The target was a STAS/SEC14 domain-containing protein from Archangiaceae.

Target sequence, possibly one domain of the protein: MTIQREWKFGTHTAHFEQPDILWVKIHGETTLQDAIALSELYGELGNKHPYFVVTDLTDATSVETEAREHVSKSINPGWFLGSVYIGAGFVQKAVAKSLAFVHAMTGKLTFDMHFVATEPEARELIARERAQLSTRVA

Starting minibinder: DLDDADDDDDDDEDEEIDEEDALELLEALDFVSELVEERMTDPKRAKAVLSVVNRLKRSVQRILDNGQYDSLKEVFPDQFWKILKLLAASSQ

In silico complex, binder last:
């Protein structure tokens, strides 16, 4: 794990930036196979250390129904310090909020989702969040 | 404090919304309904949440029927999601 910093799932990529940021780039359609691989990665990293996940949706198109279901059922909110989406369109925001709503209504831990237009904005947001949460992450 | 409303308003103004977008959103709302029925154990709260979700689905279907896809932005105000979250979470 510590030597692997980059992953590929179909047309999508992810890389881990020390100390605690997973960058995910979605390109094109997300299939069930992609969702399974991504969910396993989330857990492998999150079970060791919670982290910020940044998901770049700029080039995302569609998500298979089964992929959406898998991610929603597999996510442990305790894996994440925070979640940031880059370049989400209106519908992508509505879908993401709908899925986060499922977590809220089941009484599980909730985490704030943030939507920004650019990577620099994501970094500024994470810097602020990190300062607020730093005492709990050691 | 950081709120979602402060971070995301500018992107929506440039976006054109089409039929595929509306269908994707309707499909996601159908999934939310299924998860509410599967995971919520309090039947009174589940019914209240489903009433809200079904109203949203009906609004999206109306937009699909009339082709006025930019109206989707009026169906999903951020304030509505905050109310829905409070309704779902208030059972401690």
């Amino acid at each position: 794990m510590t030597i692997q910093r980059e992953w590929k799932f179909g047309t999508h990529t992810a890389h881990f930036e020390q100390p605690d940021i997973l960058w995910v780039k979605i390109h094109g359609e997300t299939t069930l196979q992609d969702a399974i691989a991504l969910s396993e990665l989330y857990g492998e990293l999150g079970n060791k250390h919670p982290y910020f996940v940044v998901t770049d949706l700029t080039d995302a198109t569609s998500v298979e129904t089964e992929a959406r279901e898998h991610v929603s059922k597999s996510i442990n909110p305790g894996w994440f310090l925070g979640s940031v989406y880059i370049g989400a369109g209106f519908v992508q925001k509505a879908v993401a909020k709908s899925l986060a709503f499922v977590h809220a209504m089941t009484g599980k831990l909730t985490f704030d989702m943030h939507f920004v237009a650019t990577e620099p904005e994501a970094r500024e947001l994470i810097a602020r969040e990190r300062a607020q949460l730093s005492t709990r992450v050691a | 404090d950081l709120d979602d409303a402060d971070d995301d308003d500018d992107d929506d103004e440039d976006e054109e919304i089409d039929e595929e977008d509306a269908l994707e959103l309707l499909e996601a709302l159908d999934f939310v309904s299924e998860l509410v029925e599967e995971r919520m154990t309090d039947p009174k709260r589940a019914k209240a949440v489903l009433s809200v979700v079904n109203r949203l689905k009906r609004s999206v279907q109306r937009i699909l029927d009339n082709g006025q896809y930019d109206s989707l932005k009026e169906v999903f105000p951020d304030q509505f999601w905050k109310i829905l979250k409070l309704l779902a979470a208030s059972s401690q």

All structures and outcomes came from comparing computed predictions, not from measurements.

Under Ile17Asn/Leu84Val, the predicted interface became far weaker, and the starting binder remained the parent. Its loop residue Ile17 had rested on target Phe90, and its Leu84, in helix 3, on target Phe101. The design could not be placed reliably, but a polar side chain and a shorter one may both have covered these rings poorly.

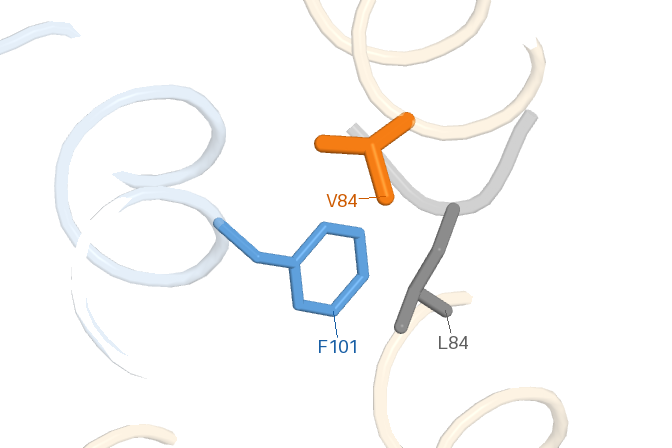
Leu84Val beside target Phe101, with the old side chain gray, the new one orange and the target blue. These views use one predicted model apiece and draw its polar contacts as dashes; the discussion ignores those that don't recur across predictions.

The replacements Phe31Gln/Arg39Leu, in helix 1, left the modelled hold neither tighter nor looser and were not kept. Binder Gln31 retained target Glu69 and Leu99 but lost Ser72 and Lys73, while binder Leu39 only grazed target Val102 and Thr106. Although the binder shifted, the result suggested that its aromatic ring at 31 was dispensable.

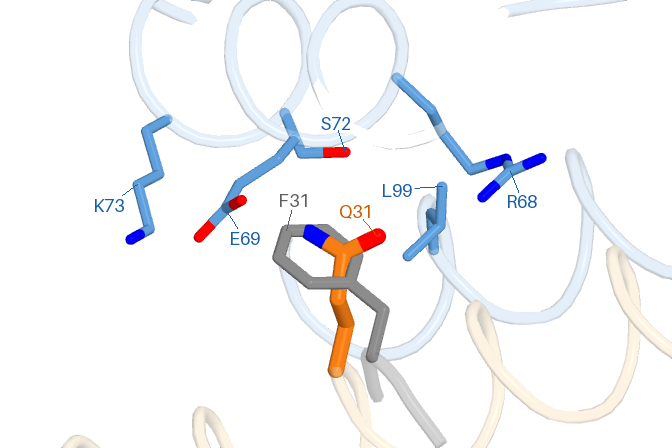
Phe31Gln with target Glu69, Ser72, Lys73 and Leu99.

Versus the parent, Asp4Pro/Glu27Pro was predicted to be the weaker binder. Binder Asp4 had no lasting partner, whereas Glu27 had hydrogen-bonded to target Thr65. No dependable arrangement emerged, though proline at 27 would remove that bonding group and could distort helix 1.

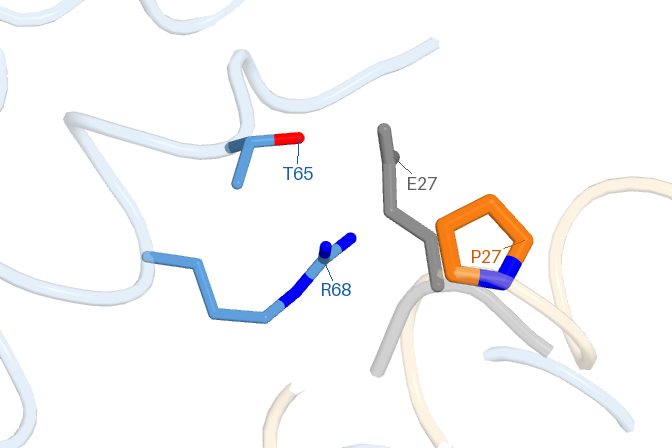
Glu27Pro with target Thr65 and Arg68.

With Lys73Ala, the computed interface weakened. The binder's Lys73, in helix 3, had lain against target Phe90. The new placement was uncertain, but alanine probably lacked the reach that let lysine's long hydrocarbon stem cover the ring.

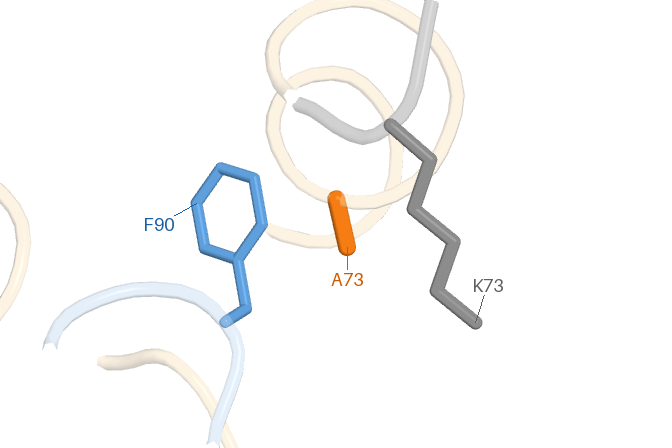
Binder Lys73Ala beside target Phe90.

The effect of Glu15His/Trp81Tyr was a looser predicted hold. The binder's loop residue Glu15 had touched target Gly89 and Phe90, hydrogen-bonding to the latter's backbone, and its Trp81, in helix 3, had covered target Lys97 and Ser98. Without a trustworthy model of the complex, neither replacement could be singled out.

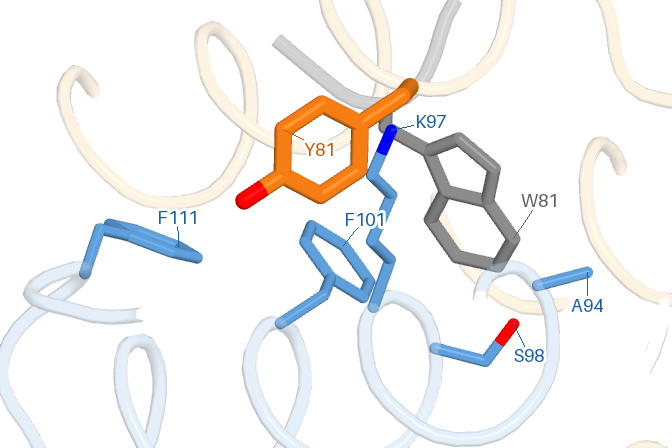
Trp81Tyr with target Lys97, Ser98 and Phe101.

Compared with the parent, Glu27Gln/Phe31Leu was expected to bind more strongly, and it became the new parent. Binder Gln27 kept the hydrogen bond to target Thr65, while Leu31 met target Arg68, Glu69 and Leu99. Leucine may have fitted better, or shedding a negative charge may have helped this acidic binder. The gain came despite a lost salt bridge between binder Asp78 and target Lys97.

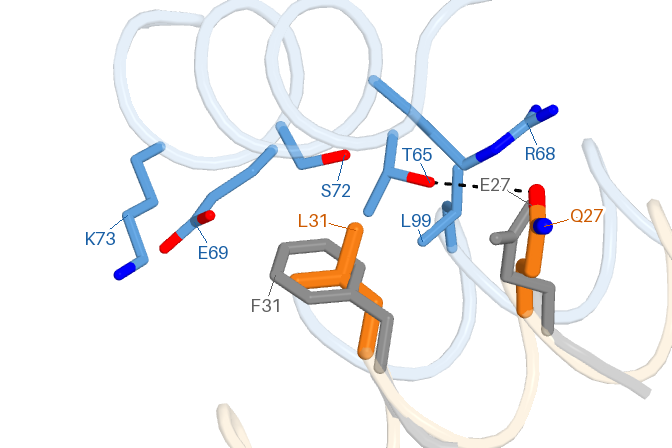
Glu27Gln/Phe31Leu with target Thr65, Arg68, Glu69 and Leu99.

Under Asp21Ser/Leu72Ile, the modelled interface was about as strong as before, so the parent stayed. Binder Ser21, in helix 1, touched target Val91 as aspartate had. In helix 3, Ile72 settled against target Phe90, which leucine had only brushed, and binder Ile17 gained target Val91. These added contacts brought no evident benefit.

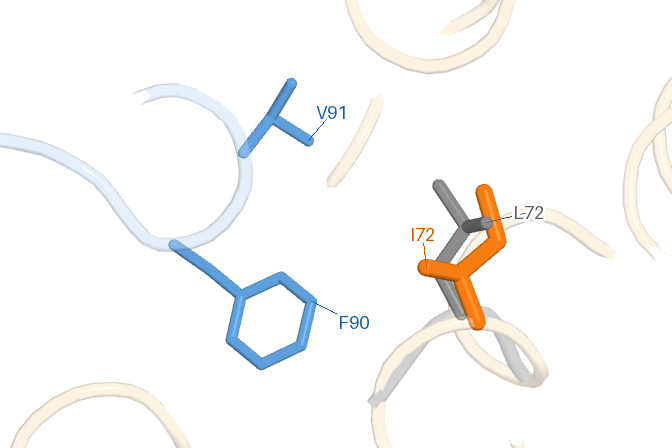
Leu72Ile with target Phe90 and Val91.

The replacement Phe76Tyr tightened the predicted hold and was carried forward. This helix 3 ring still lay on target Phe90 and Ala94, but now also hydrogen-bonded to the target's Ala94 backbone and Ser98. Since the hydroxyl was the only addition, those bonds were the likely source of the gain.

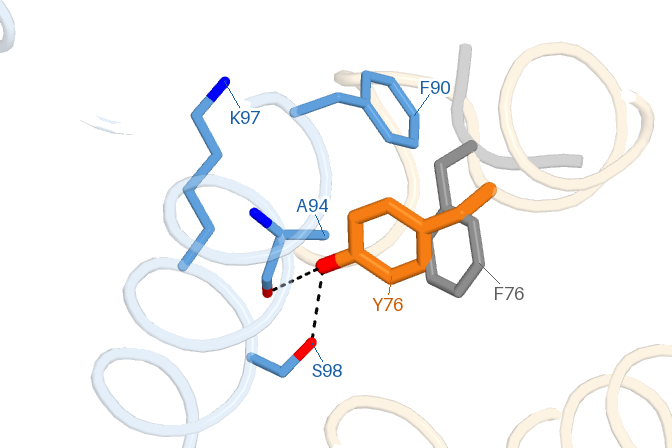
Phe76Tyr with target Phe90, Ala94 and Ser98.

Against the parent, Lys73Leu/Tyr76Gln was computed to be a far weaker binder. Binder Leu73 still reached target Phe90, but Gln76 kept neither tyrosine's packing nor its hydrogen bonds. That pointed to position 76, where a polar group probably needed a rigid ring to position it, although the two replacements were not separated.

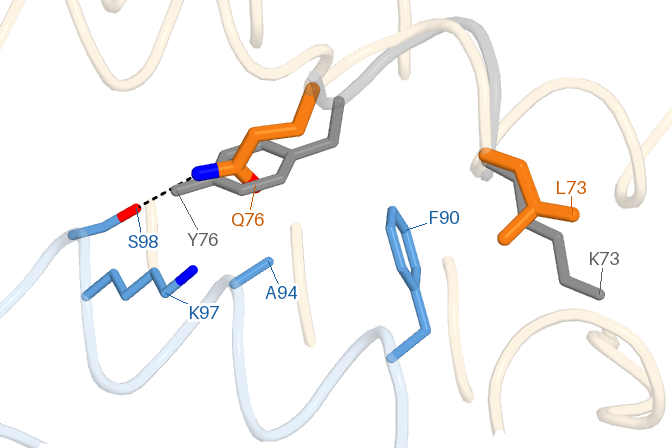
Lys73Leu/Tyr76Gln with target Phe90, Ala94 and Ser98.

Under Glu24Arg/Val32Leu, both in helix 1, the predicted interface became much weaker. Binder Glu24 had touched target Val91 and formed a salt bridge with target Arg68. Arginine instead reached the backbone of target Thr61 and put a positive charge near Arg68, a plausible cost. Binder Leu32 added target Phe101, but binder Leu25 lost target Ala94, and binder Glu38 lost its salt bridge to target Lys73.

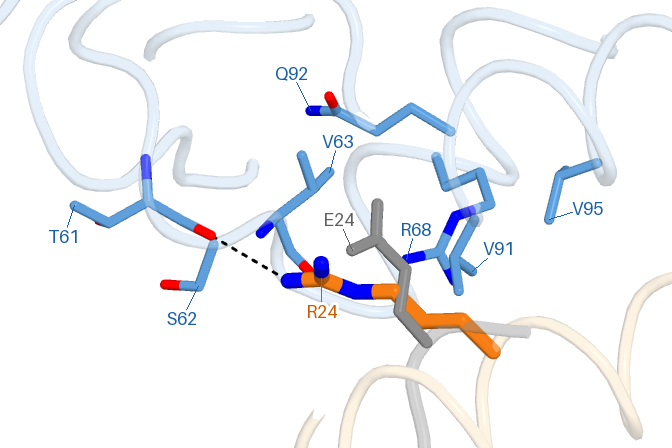
Glu24Arg with target Thr61, Arg68 and Val91.

The effect of Asp1Ser/Leu87Tyr was a tighter modelled hold, and this design became the parent. Neither position had previously made steady contact. The backbone of binder Ser1 now hydrogen-bonded to target Asp112, while Tyr87, in helix 3, spread over target Phe101, Ala104 and Met105 and bonded to the Ala104 backbone. Either end of the binder could have supplied the gain.

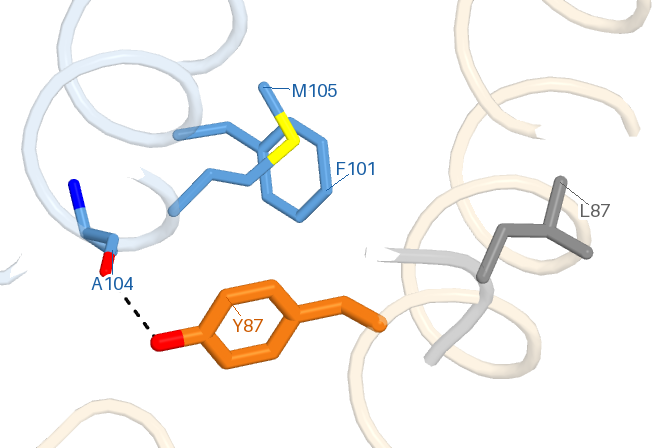
Leu87Tyr with target Phe101, Ala104 and Met105.

Relative to the parent, Pro77Asn was predicted to bind more strongly and was kept. Both side chains touched target Phe90, and binder Phe80 lost target Phe101, so the contacts did not explain the result. Removing proline may have eased the backbone of helix 3.

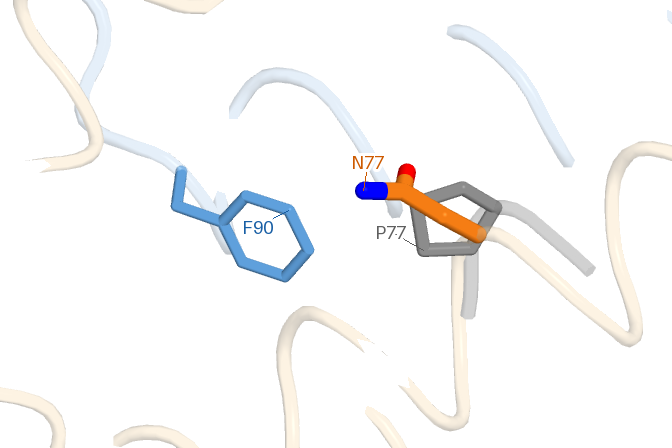
Pro77Asn beside target Phe90.

With Arg39Asn/Ile83Leu, the computed interface strengthened, and both replacements passed into the parent. Binder position 39 stayed on target Thr106 and position 83, in helix 3, on target Phe101, while binder Leu84 lost that ring. The contacts offered no clear reason, though a subtler improvement in fit was possible.

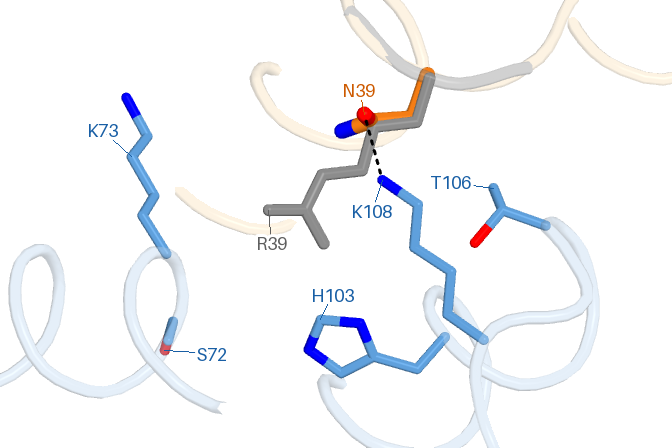
Arg39Asn with target Lys73, His103, Thr106 and Lys108.

The replacement Asp9Met made the expected hold neither tighter nor looser and was dropped. The binder's loop residue Asp9 had paired with target Lys93. Methionine found no stable partner, and binder Asp12 also lost its salt bridge to that lysine. These charge pairs apparently contributed little, perhaps because the loop was mobile and exposed to water.

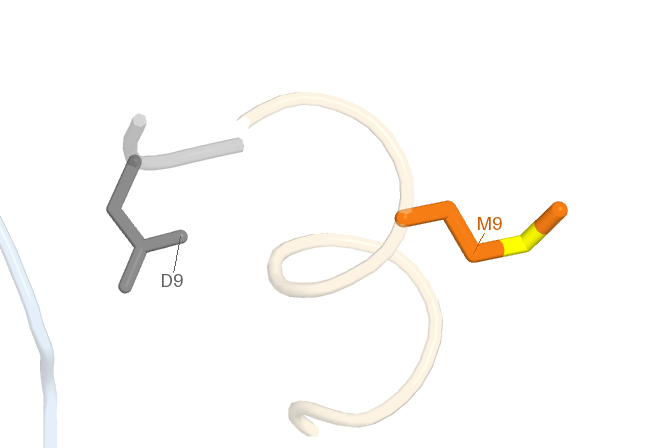
Asp9Met, with the old binder overlaid on the new pose and no target residue near enough to draw.

Versus the parent, Leu2Ile/Glu24Lys was modelled as the weaker binder. In the binder's opening loop, Ile2 preserved leucine's contacts with target Phe101 and Ala104. Binder Lys24 gave up target Arg68 and Val91 for the target's Thr61 backbone and Ser62. As with arginine at this position, the lost salt bridge was the likelier cause, though neither charge reversal was tried alone.

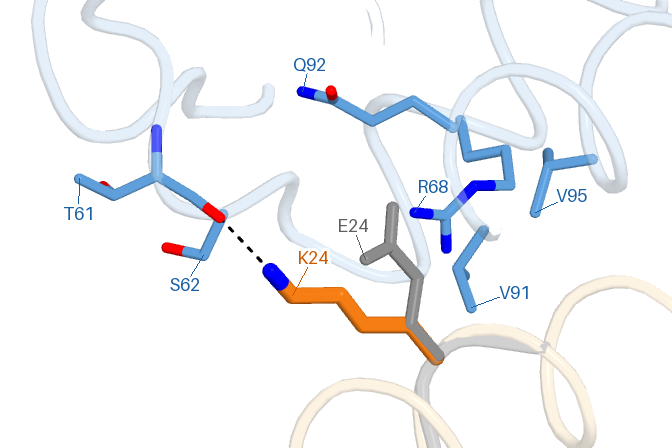
Glu24Lys with target Thr61, Ser62, Arg68 and Val91.

Under Val49Ile/Tyr76Trp, the predicted interface became weaker. Binder Ile49, in helix 2, kept target Phe101 and added Met105. Binder Trp76 covered target Phe90, Ala94 and Ser98 but made neither of tyrosine's hydrogen bonds, suggesting that extra bulk could not substitute for them.

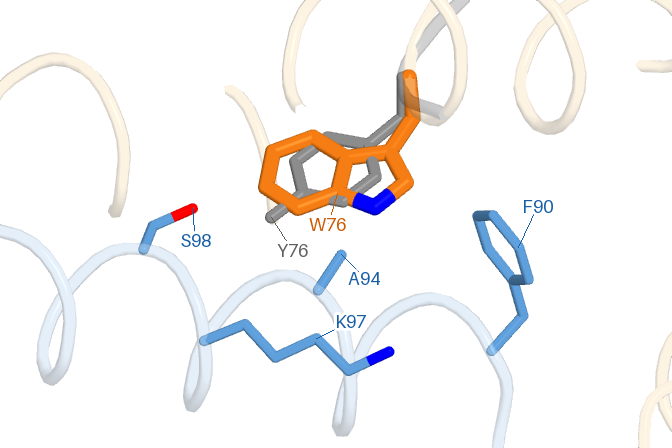
Tyr76Trp with target Phe90, Ala94 and Ser98.

The best design carried Asp1Ser/Glu27Gln/Phe31Leu/Arg39Asn/Phe76Tyr/Pro77Asn/Ile83Leu/Leu87Tyr. It had a confidently modelled interface and was predicted to bind far better than the start.

Final sequence: SLDDADDDDDDDEDEEIDEEDALELLQALDLVSELVEENMTDPKRAKAVLSVVNRLKRSVQRILDNGQYDSLKEVYNDQFWKLLKLYAASSQ

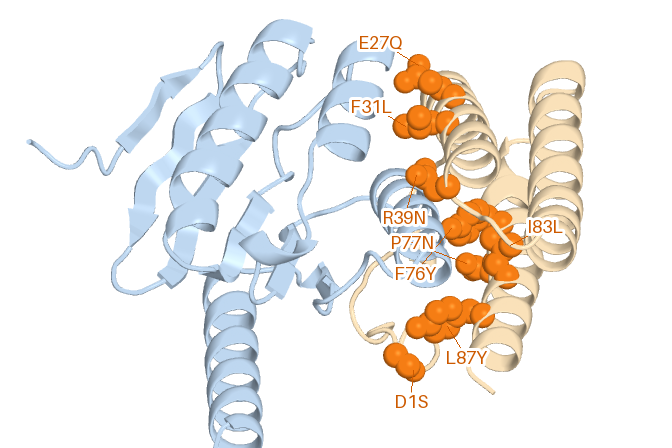
The final complex, with the target pale blue, the binder pale orange and side chains that differ from the start as orange spheres.

Overall, the predictions favored a binder that covered the target's hydrophobic surface around Phe90 and Phe101 and added hydrogen bonds alongside. The clearest preference was tyrosine at binder position 76, whose ring packed while its hydroxyl reached target Ala94 and Ser98. Beside target Phe90, single replacements also favored a long side chain over alanine at binder position 73, and asparagine over proline at 77. Paired replacements gave less direct support to the binder's acidic Glu24 opposite target Arg68, its nonpolar Ile17 on target Phe90, its Leu31 on target Leu99, and its Leu83 and Tyr87 around target Phe101.

The disfavored designs put a positive charge at binder position 24, glutamine or tryptophan at 76, or proline within helix 1, or trimmed the nonpolar cover on the two target phenylalanines. The loop's salt bridges to target Lys93 appeared expendable.